# Reshaping a minibinder against a STAS/SEC14 domain protein

The target, a STAS/SEC14 domain-containing protein from the Bacteroidota/Chlorobiota group: MKYRINFQISGDFLKVELSGNYPLDKFKEISGDIDKVIDENGISKVLVDLRSFEGRFGVFDGITHIENFREESKLLQFAILDMPMNKEKNDFFENASFNRGYKVLFFYSEIEAKKWLGVENAGEFERVLEKEY

The starting minibinder, 65 residues long: VPPRELGEGSPFYLAAKRAGLSTADAREFLELVADVIDEDPEISDDDAHIAAYVRLQAQKRRRAQ

The predicted pose of the binder on its target:
Amino acid sequence: MKYRINFQISGDFLKVELSGNYPLDKFKEISGDIDKVIDENGISKVLVDLRSFEGRFGVFDGITHIENFREESKLLQFAILDMPMNKEKNDFFENASFNRGYKVLFFYSEIEAKKWLGVENAGEFERVLEKEY
Amino acid sequence: VPPRELGEGSPFYLAAKRAGLSTADAREFLELVADVIDEDPEISDDDAHIAAYVRLQAQKRRRAQ
């Protein structure tokens, strides 16, 4: 099964689009790539769009993923755009992230996600990474 | 499948504590997990965890009113 990863930036805003289906161990690589782009481009606001992505963490793996967030990420805002059917698990992950000091919120409307990030008027985007399989 | 561990040594309790629930909330959560599993013995651990979490938050919301 094919999947696509797309990173675009506009100023201090990073948009990450994931689509397809791939093993959960790829999320560690994706997280590393996100961290590199953040550091190299002075990113402070991140939108991760999961609406076309078929894989999701189970509870334990999601907690482990949150535990591996960098301390530096506490200064950032992360908006995760997902499907409503995942809301109950996402509410749990949102709370777990908050309890650890991270500003992570899940959204089900791109407009609301961008409003929370303060990027509804983001300018031209530059693509900085694209992977396909 | 072996019987699920549901005490304070269980994956459910440890996951709740790792997610930052207080000890009181984590203990109440365990009781709700047991209820969920009793009602649906074939439920997955992941679904049981989330179902119990939803019940916990609803009960906390009701007590806050």
């Amino acid at each position: 099964m094919k999947y696509r990863i797309n990173f675009q930036i506009s100023g201090d805003f990073l948009k990450v689009e994931l689509s397809g289906n791939y093993p959960l161990d790829k999320f560690k690589e994706i997280s590393g790539d996100i961290d590199k782009v953040i550091d190299e481009n002075g990113i402070s606001k991140v939108l991760v769009d999961l609406r076309s992505f078929e894989g999701r963490f189970g509870v334990f793996d999601g907690i482990t993923h949150i535990e591996n967030f960098r301390e530096e990420s506490k200064l950032l805002q992360f908006a995760i755009l997902d499907m409503p059917m995942n809301k109950e698990k996402n509410d749990f992950f949102e709370n777990a992230s908050f309890n650890r000091g991270y500003k992570v919120l899940f959204f089900y409307s791109e407009i609301e996600a961008k409003k929370w990030l303060g990027v509804e008027n983001a300018g031209e985007f530059e693509r900085v990474l694209e992977k396909e399989y | 499948v072996p019987p699920r561990e549901l005490g304070e040594g269980s994956p459910f309790y440890l996951a709740a504590k790792r997610a930052g629930l207080s000890t009181a909330d984590a203990r109440e959560f365990l009781e709700l997990v047991a209820d969920v599993i009793d009602e649906d013995p074939e439920i997955s651990d992941d679904d049981a965890h989330i179902a119990a979490y939803v019940r916990l938050q609803a009960q906390k919301r009701r007590r806050a009113q």

The site spans two largely helical stretches of the target, Gly58 to Glu67 and Glu88 to Arg100, mixing hydrophobic side chains with charged and polar ones. The binder meets it with helix 1 and helix 3.

Every structure and binding effect here is a computed estimate, not a measurement. Each step makes one swap in the incumbent, the best binder so far.

## 1. p.Val54Phe

Problem: Val54, in the binder's helix 3, rests against the target's Glu88. Is p.Val54Phe worth making?

Solution: Probably not; binding is predicted to fall. The variant has no reliably modelled placement on the target, so its contacts are unknown. A phenyl ring may be too bulky beside Glu88. The starting design remains the incumbent.

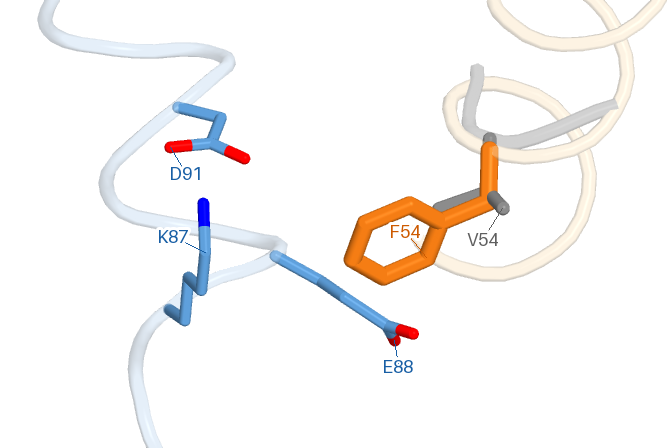
The p.Val54Phe variant laid onto the earlier pose, with the old side chain gray, the new one orange and target Lys87, Glu88 and Asp91 blue. Only one of the repeated predictions is pictured each time, with dashes for its possible hydrogen bonds; only those that persist from model to model count as bonds in the text.

## 2. p.Pro11Arg

Problem: Pro11, in binder helix 1, has no lasting contact with the target. Is p.Pro11Arg good or bad for binding?

Solution: Good, with a large predicted gain. Arg11 lies against the target's Phe60, and the binder's Phe12 joins it there. Binder Arg18 and Ala19 gain packing on target Glu67 and Ala96, respectively. In helix 3, Asp46 gives up its packing on target Val59 and its salt bridge to Lys89, and Ile50 leaves target Phe92.

Arginine's long chain and flat, charged tip suit an aromatic neighbour, and may help settle helix 1 around Phe60. This variant becomes the incumbent.

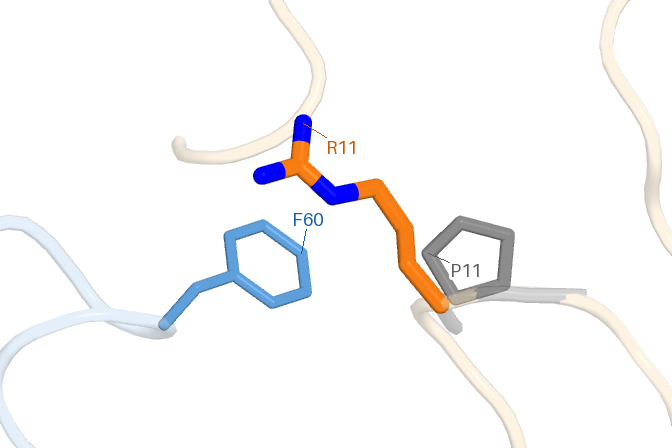
The p.Pro11Arg swap beside target Phe60.

## 3. p.Gln59Glu

Problem: The binder's Gln59, in helix 3, makes no consistent target contact. Is p.Gln59Glu likely to strengthen binding?

Solution: No, it is predicted to be about neutral. The glutamate also stays clear of the target, so its charge presumably has little to act on. The incumbent keeps Gln59.

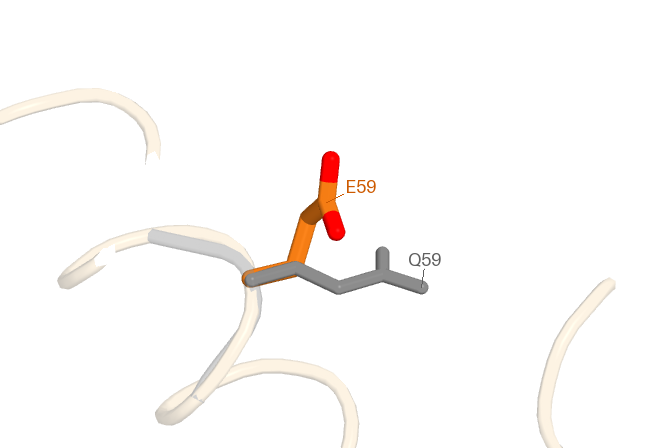
The p.Gln59Glu swap, with no target residue near enough to draw.

## 4. p.Arg18His

Problem: From binder helix 1, Arg18 packs against target Ile63 and Glu67, hydrogen-bonds to Thr64, forms a salt bridge with Glu67 and makes a backbone hydrogen bond with Arg100. Briefly, what does p.Arg18His do to binding?

Solution: It severely impairs predicted binding. His18 keeps the packing and hydrogen-bonds to Glu67, but the salt bridge and Thr64 bond vanish, and the backbone bond moves to target Asn99. Binder Ala19 loses its own bond to Asn99, and binder Asp45 leaves target Phe60. Shorter and mostly uncharged, histidine probably cannot sustain arginine's network. Arg18 stays.

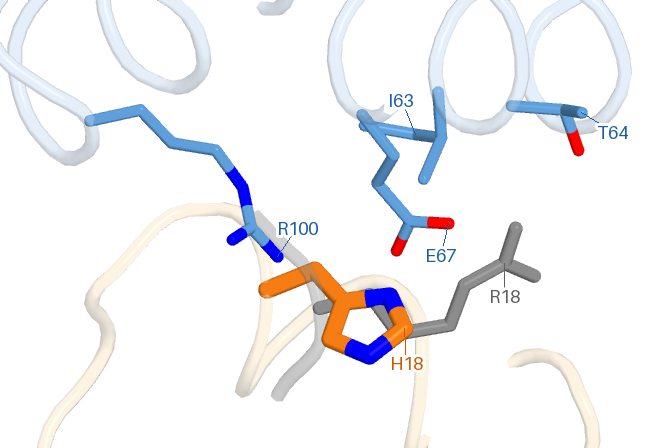
The p.Arg18His swap among target Ile63, Thr64, Glu67 and Arg100.

## 5. p.Phe12Tyr

Problem: Phe12, in binder helix 1, sits against the target's Phe60. Does p.Phe12Tyr compromise binding relative to the incumbent?

Solution: Yes, heavily, according to the prediction. Tyr12 only grazes Phe60, and binder Asp46 loses that ring too. Renewed packing of Asp46 on target Val59 and binder Ile50 on target Phe92 does not compensate. The added hydroxyl may be hard to accommodate in this nonpolar cluster. Phe12 is retained.

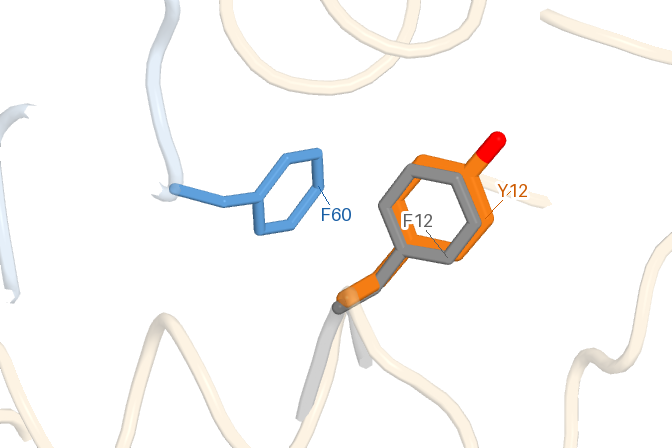
The p.Phe12Tyr swap beside target Phe60.

## 6. p.Tyr53Asp

Problem: Tyr53, in binder helix 3, leans on the target's Phe92. Is p.Tyr53Asp a gain-of-affinity swap?

Solution: No, predicted affinity drops sharply. Asp53 still touches Phe92, but a small, charged group is probably a poor substitute for a broad ring against that greasy surface. The nearby target Asp91 could also repel it. The incumbent stands.

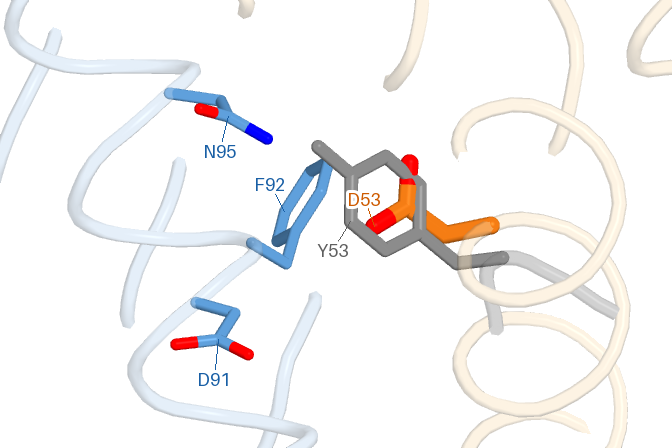
The p.Tyr53Asp swap near target Asp91, Phe92 and Asn95.

## 7. p.Arg11Val

Problem: The incumbent's Arg11 lies along target Phe60. Would p.Arg11Val be worth it?

Solution: Probably not; a steep fall in binding is predicted. Val11 touches Phe60, but binder Phe12 and Asp45 no longer do, and binder Arg18 loses its packing on target Glu67. Helix 3 regains contacts with target Val59 and Phe92. A short, branched side chain seems unable to support the arrangement around Phe60. Arg11 stays.

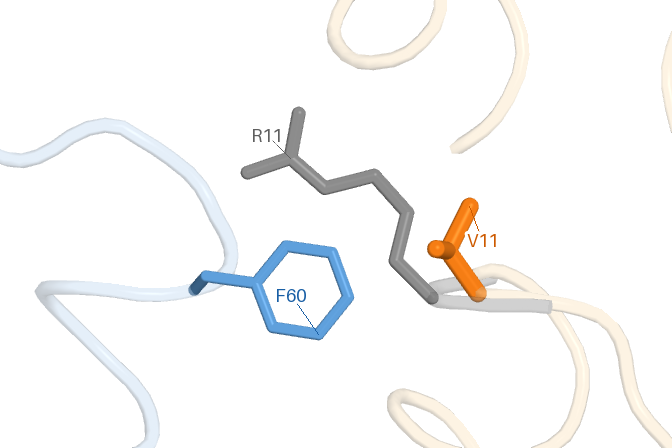
The p.Arg11Val swap beside target Phe60.

## 8. p.Arg11Gln

Problem: Binder Arg11 meets target Phe60 with a long, positively charged side chain. Good or bad for binding: p.Arg11Gln?

Solution: Bad, and by a wide predicted margin. Gln11 finds no steady partner. Binder Asp45 and Asp46 both lose Phe60, while Asp46 picks up target Val59. A flexible polar chain appears insufficient without arginine's reach or charge. The swap is dropped.

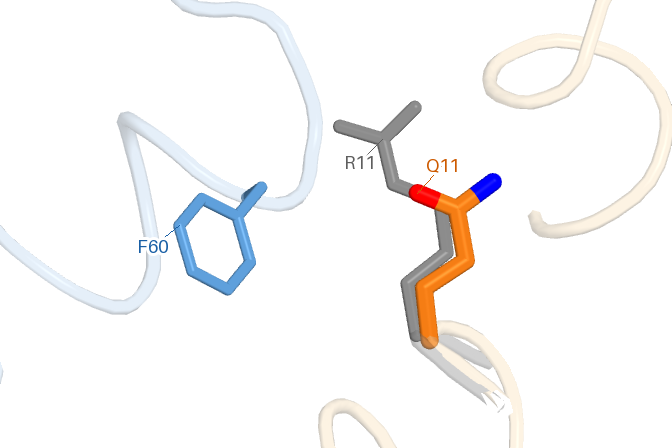
The p.Arg11Gln swap near target Phe60.

## 9. p.Arg11Trp

Problem: Phe60 is the only target residue that binder Arg11 packs against. Is p.Arg11Trp likely to strengthen binding?

Solution: No, it is expected to weaken it greatly. Trp11 reaches both Val59 and Phe60 on the target. Binder Arg18 gains Phe60 and helix 3 regains Val59 and Phe92, but binder Phe12 and Ala15 lose Phe60, and Ala19 loses target Ala96. The rigid indole may displace its neighbours where arginine fits among them. Arg11 is kept.

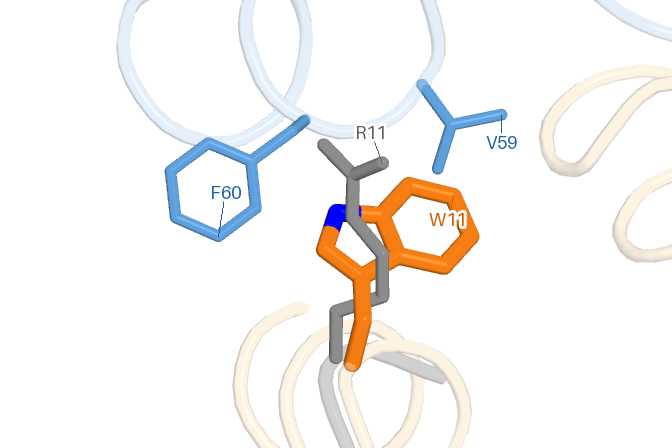
The p.Arg11Trp swap beside target Val59 and Phe60.

## 10. p.Asp46Val

Problem: Asp46, in binder helix 3, touches target Gly58 and Phe60 and hydrogen-bonds to the backbone of Val59. In short, how does p.Asp46Val affect binding?

Solution: It badly impairs it in the prediction, and no trustworthy bound arrangement emerges. Target Val59 begins a helix, where backbone NH groups typically need a partner. Aspartate can accept such a bond and valine's side chain cannot, which plausibly explains the loss. Asp46 remains.

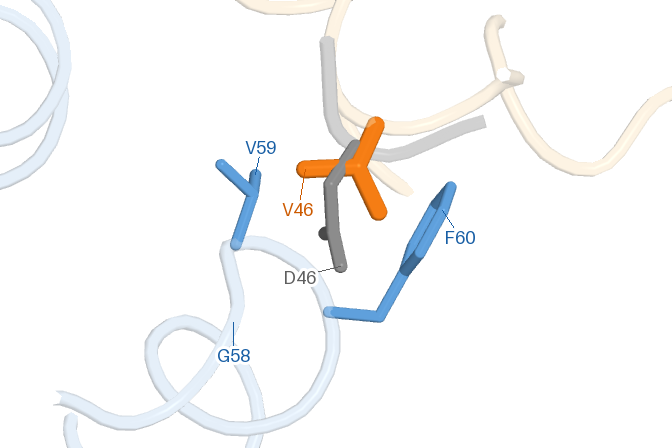
The p.Asp46Val swap near target Gly58, Val59 and Phe60.

## 11. p.His49Phe

Problem: His49, in binder helix 3, nestles among target Val59, Phe60 and Phe92. Does p.His49Phe compromise binding relative to the incumbent?

Solution: No, it is a predicted improvement. Phe49 touches the same residues, while binder Ile50 regains Phe92 and binder Ala19 loses target Ala96. All of this position's partners are hydrophobic, so a nonpolar ring likely suits them better than a polar imidazole. The new incumbent carries p.Pro11Arg+p.His49Phe.

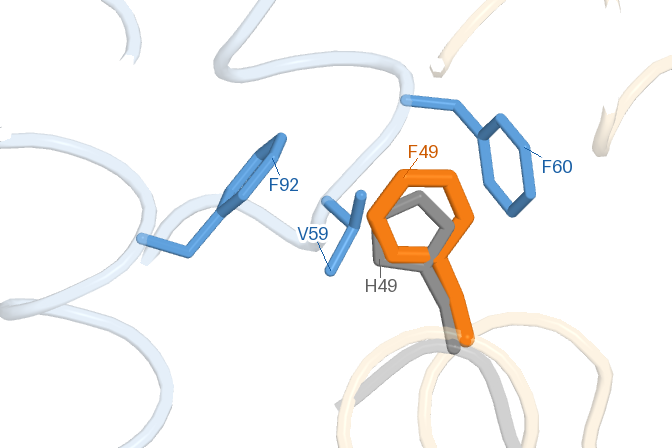
The p.His49Phe swap among target Val59, Phe60 and Phe92.

## 12. p.Asp45Asn

Problem: Asp45, in binder helix 3, borders the target's Phe60. Is p.Asp45Asn a gain-of-affinity swap?

Solution: No, computed affinity is essentially unchanged. Asn45 has a similar shape and keeps the Phe60 contact, suggesting that the negative charge matters little here. The incumbent retains Asp45.

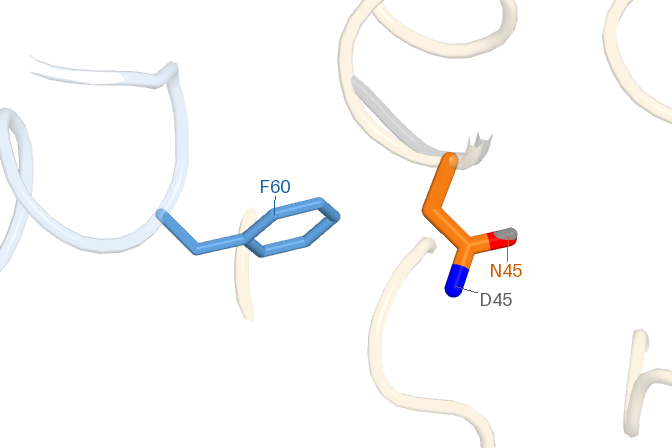
The p.Asp45Asn swap beside target Phe60.

## 13. p.Tyr53Leu

Problem: In the present incumbent, Tyr53 packs against target Phe92 and also hydrogen-bonds to Asn95. Is p.Tyr53Leu worth it?

Solution: Probably not; binding is predicted to fall a long way. Leu53 touches Phe92 but cannot make the Asn95 bond. Binder Ile50 also loses Phe92, and binder Arg18 its packing on target Glu67. Since both aspartate and leucine fare poorly, the position seems to need tyrosine's ring, perhaps with its hydroxyl, beyond mere hydrophobicity. Tyr53 stays.

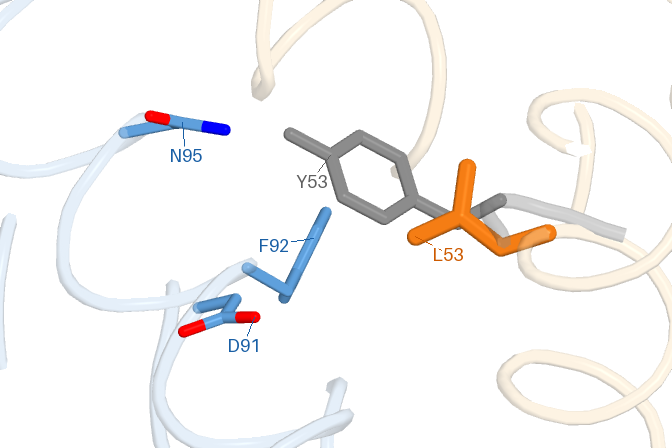
The p.Tyr53Leu swap near target Asp91, Phe92 and Asn95.

## 14. p.Ala15Val

Problem: Ala15, in binder helix 1, touches target Phe60. Would p.Ala15Val be good or bad for binding?

Solution: Neither, as far as the prediction goes. Val15 keeps Phe60 and reaches target Ile63, while binder Arg18 loses its packing on target Glu67. The gain and loss may cancel. Ala15 is carried forward.

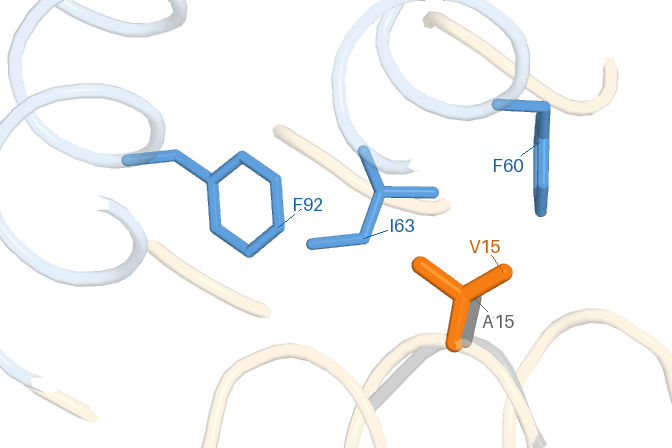
The p.Ala15Val swap near target Phe60, Ile63 and Phe92.

## 15. p.Asp46Tyr

Problem: Binder Asp46 sits against target Gly58 and Phe60, bonded to the Val59 backbone. Is p.Asp46Tyr likely to strengthen binding?

Solution: No, much weaker binding is predicted. Tyr46 rests on Gly58 and Val59, but the backbone bond and Phe60 contact are gone. As with valine, hydrophobic surface apparently cannot replace a short, well-placed hydrogen-bond acceptor. The incumbent holds.

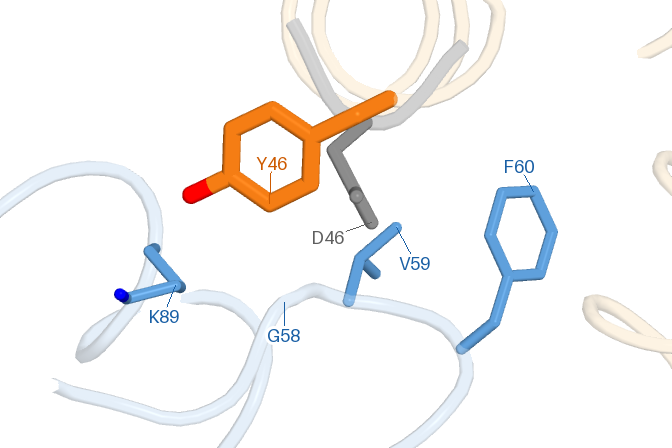
The p.Asp46Tyr swap near target Gly58, Val59, Phe60 and Lys89.

## 16. p.Leu21Met

Problem: Leu21, in a binder loop, has no regular partner on the target. Briefly, what does p.Leu21Met mean for binding?

Solution: No appreciable effect is predicted. Met21 does not engage the target either, and one hydrophobic side chain probably stands in adequately for the other. Leu21 is left in place.

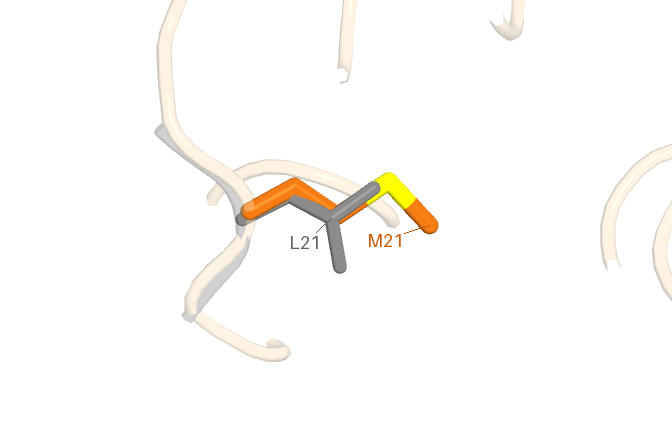
The p.Leu21Met swap, with no target residue within drawing range.

## 17. p.Ile50Val

Problem: Ile50, in binder helix 3, contacts target Val59, Glu88, Lys89 and Phe92. Does p.Ile50Val compromise binding relative to the incumbent?

Solution: No, it roughly matches it in the prediction. The shorter Val50 keeps Glu88 and Lys89 but loses Val59 and Phe92. Binder Phe49 also covers those two, which may make the loss affordable. The incumbent keeps Ile50.

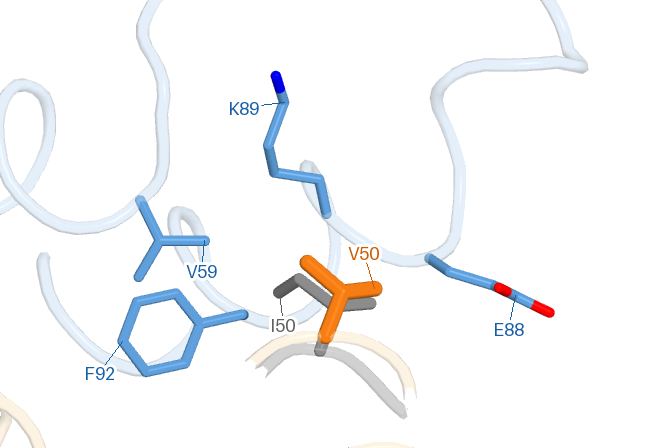
The p.Ile50Val swap among target Val59, Glu88, Lys89 and Phe92.

## 18. p.Ala19Gln

Problem: Ala19, in binder helix 1, abuts target Phe92 and makes a backbone hydrogen bond with Asn99. Is p.Ala19Gln a gain-of-affinity swap?

Solution: No, it reduces predicted affinity. Gln19 keeps Phe92, reaches target Ala96 and hydrogen-bonds to Arg100, but the Asn99 bond goes. Binder Arg18 loses its packing on target Ile63 and Glu67, and binder Asp45 leaves target Phe60. The longer side chain may nudge helix 1 out of its close fit. Ala19 stays.

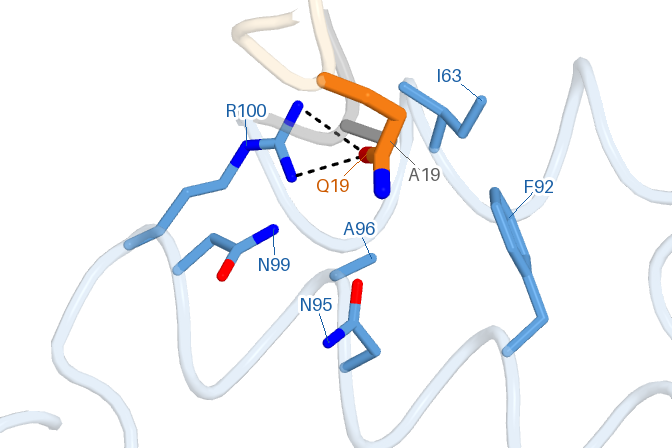
The p.Ala19Gln swap among target Ile63, Phe92, Asn95, Ala96, Asn99 and Arg100.

## What the target asks of a binder

The best design overall is p.Pro11Arg+p.His49Phe, with a confidently modelled interface and far better predicted binding than the start.

Its sequence: VPPRELGEGSRFYLAAKRAGLSTADAREFLELVADVIDEDPEISDDDAFIAAYVRLQAQKRRRAQ

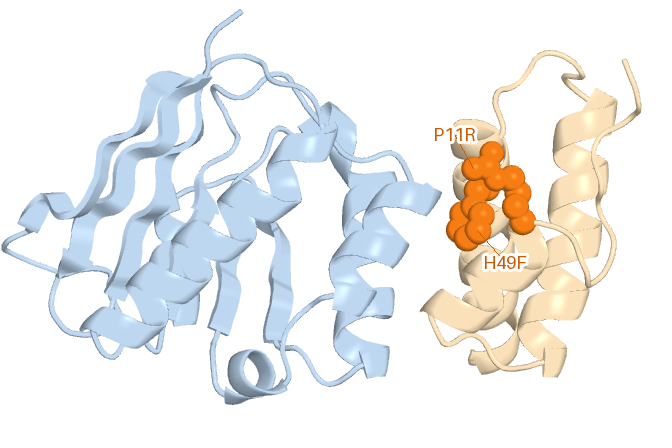
The whole final complex, with the target pale blue, the binder pale orange and the side chains that differ from the start as orange spheres.

The predictions favor a binder that covers the target's Val59, Phe60 and Phe92. In helix 1, that means arginine at position 11 and phenylalanine at 12, both against Phe60, with alanine or valine at 15. In helix 3, it means phenylalanine at 49, touching all three, and tyrosine at 53, against Phe92 and bonded to target Asn95.

They also favor specific polar anchors: binder Arg18 for the target's Thr64, Glu67 and Arg100, a small Ala19 with its backbone bond to target Asn99, and binder Asp46 for the target's Val59 backbone. Conservative swaps at binder positions 21, 45, 50 and 59 appear tolerated but bring no predicted gain.

The predictions argue against extra bulk at binder positions 19 and 54, a hydroxyl on the ring at 12, and small nonaromatic residues at 53. They also disfavor trading Arg11, Arg18 or Asp46 for the alternatives tried, even when the replacement still touches the target.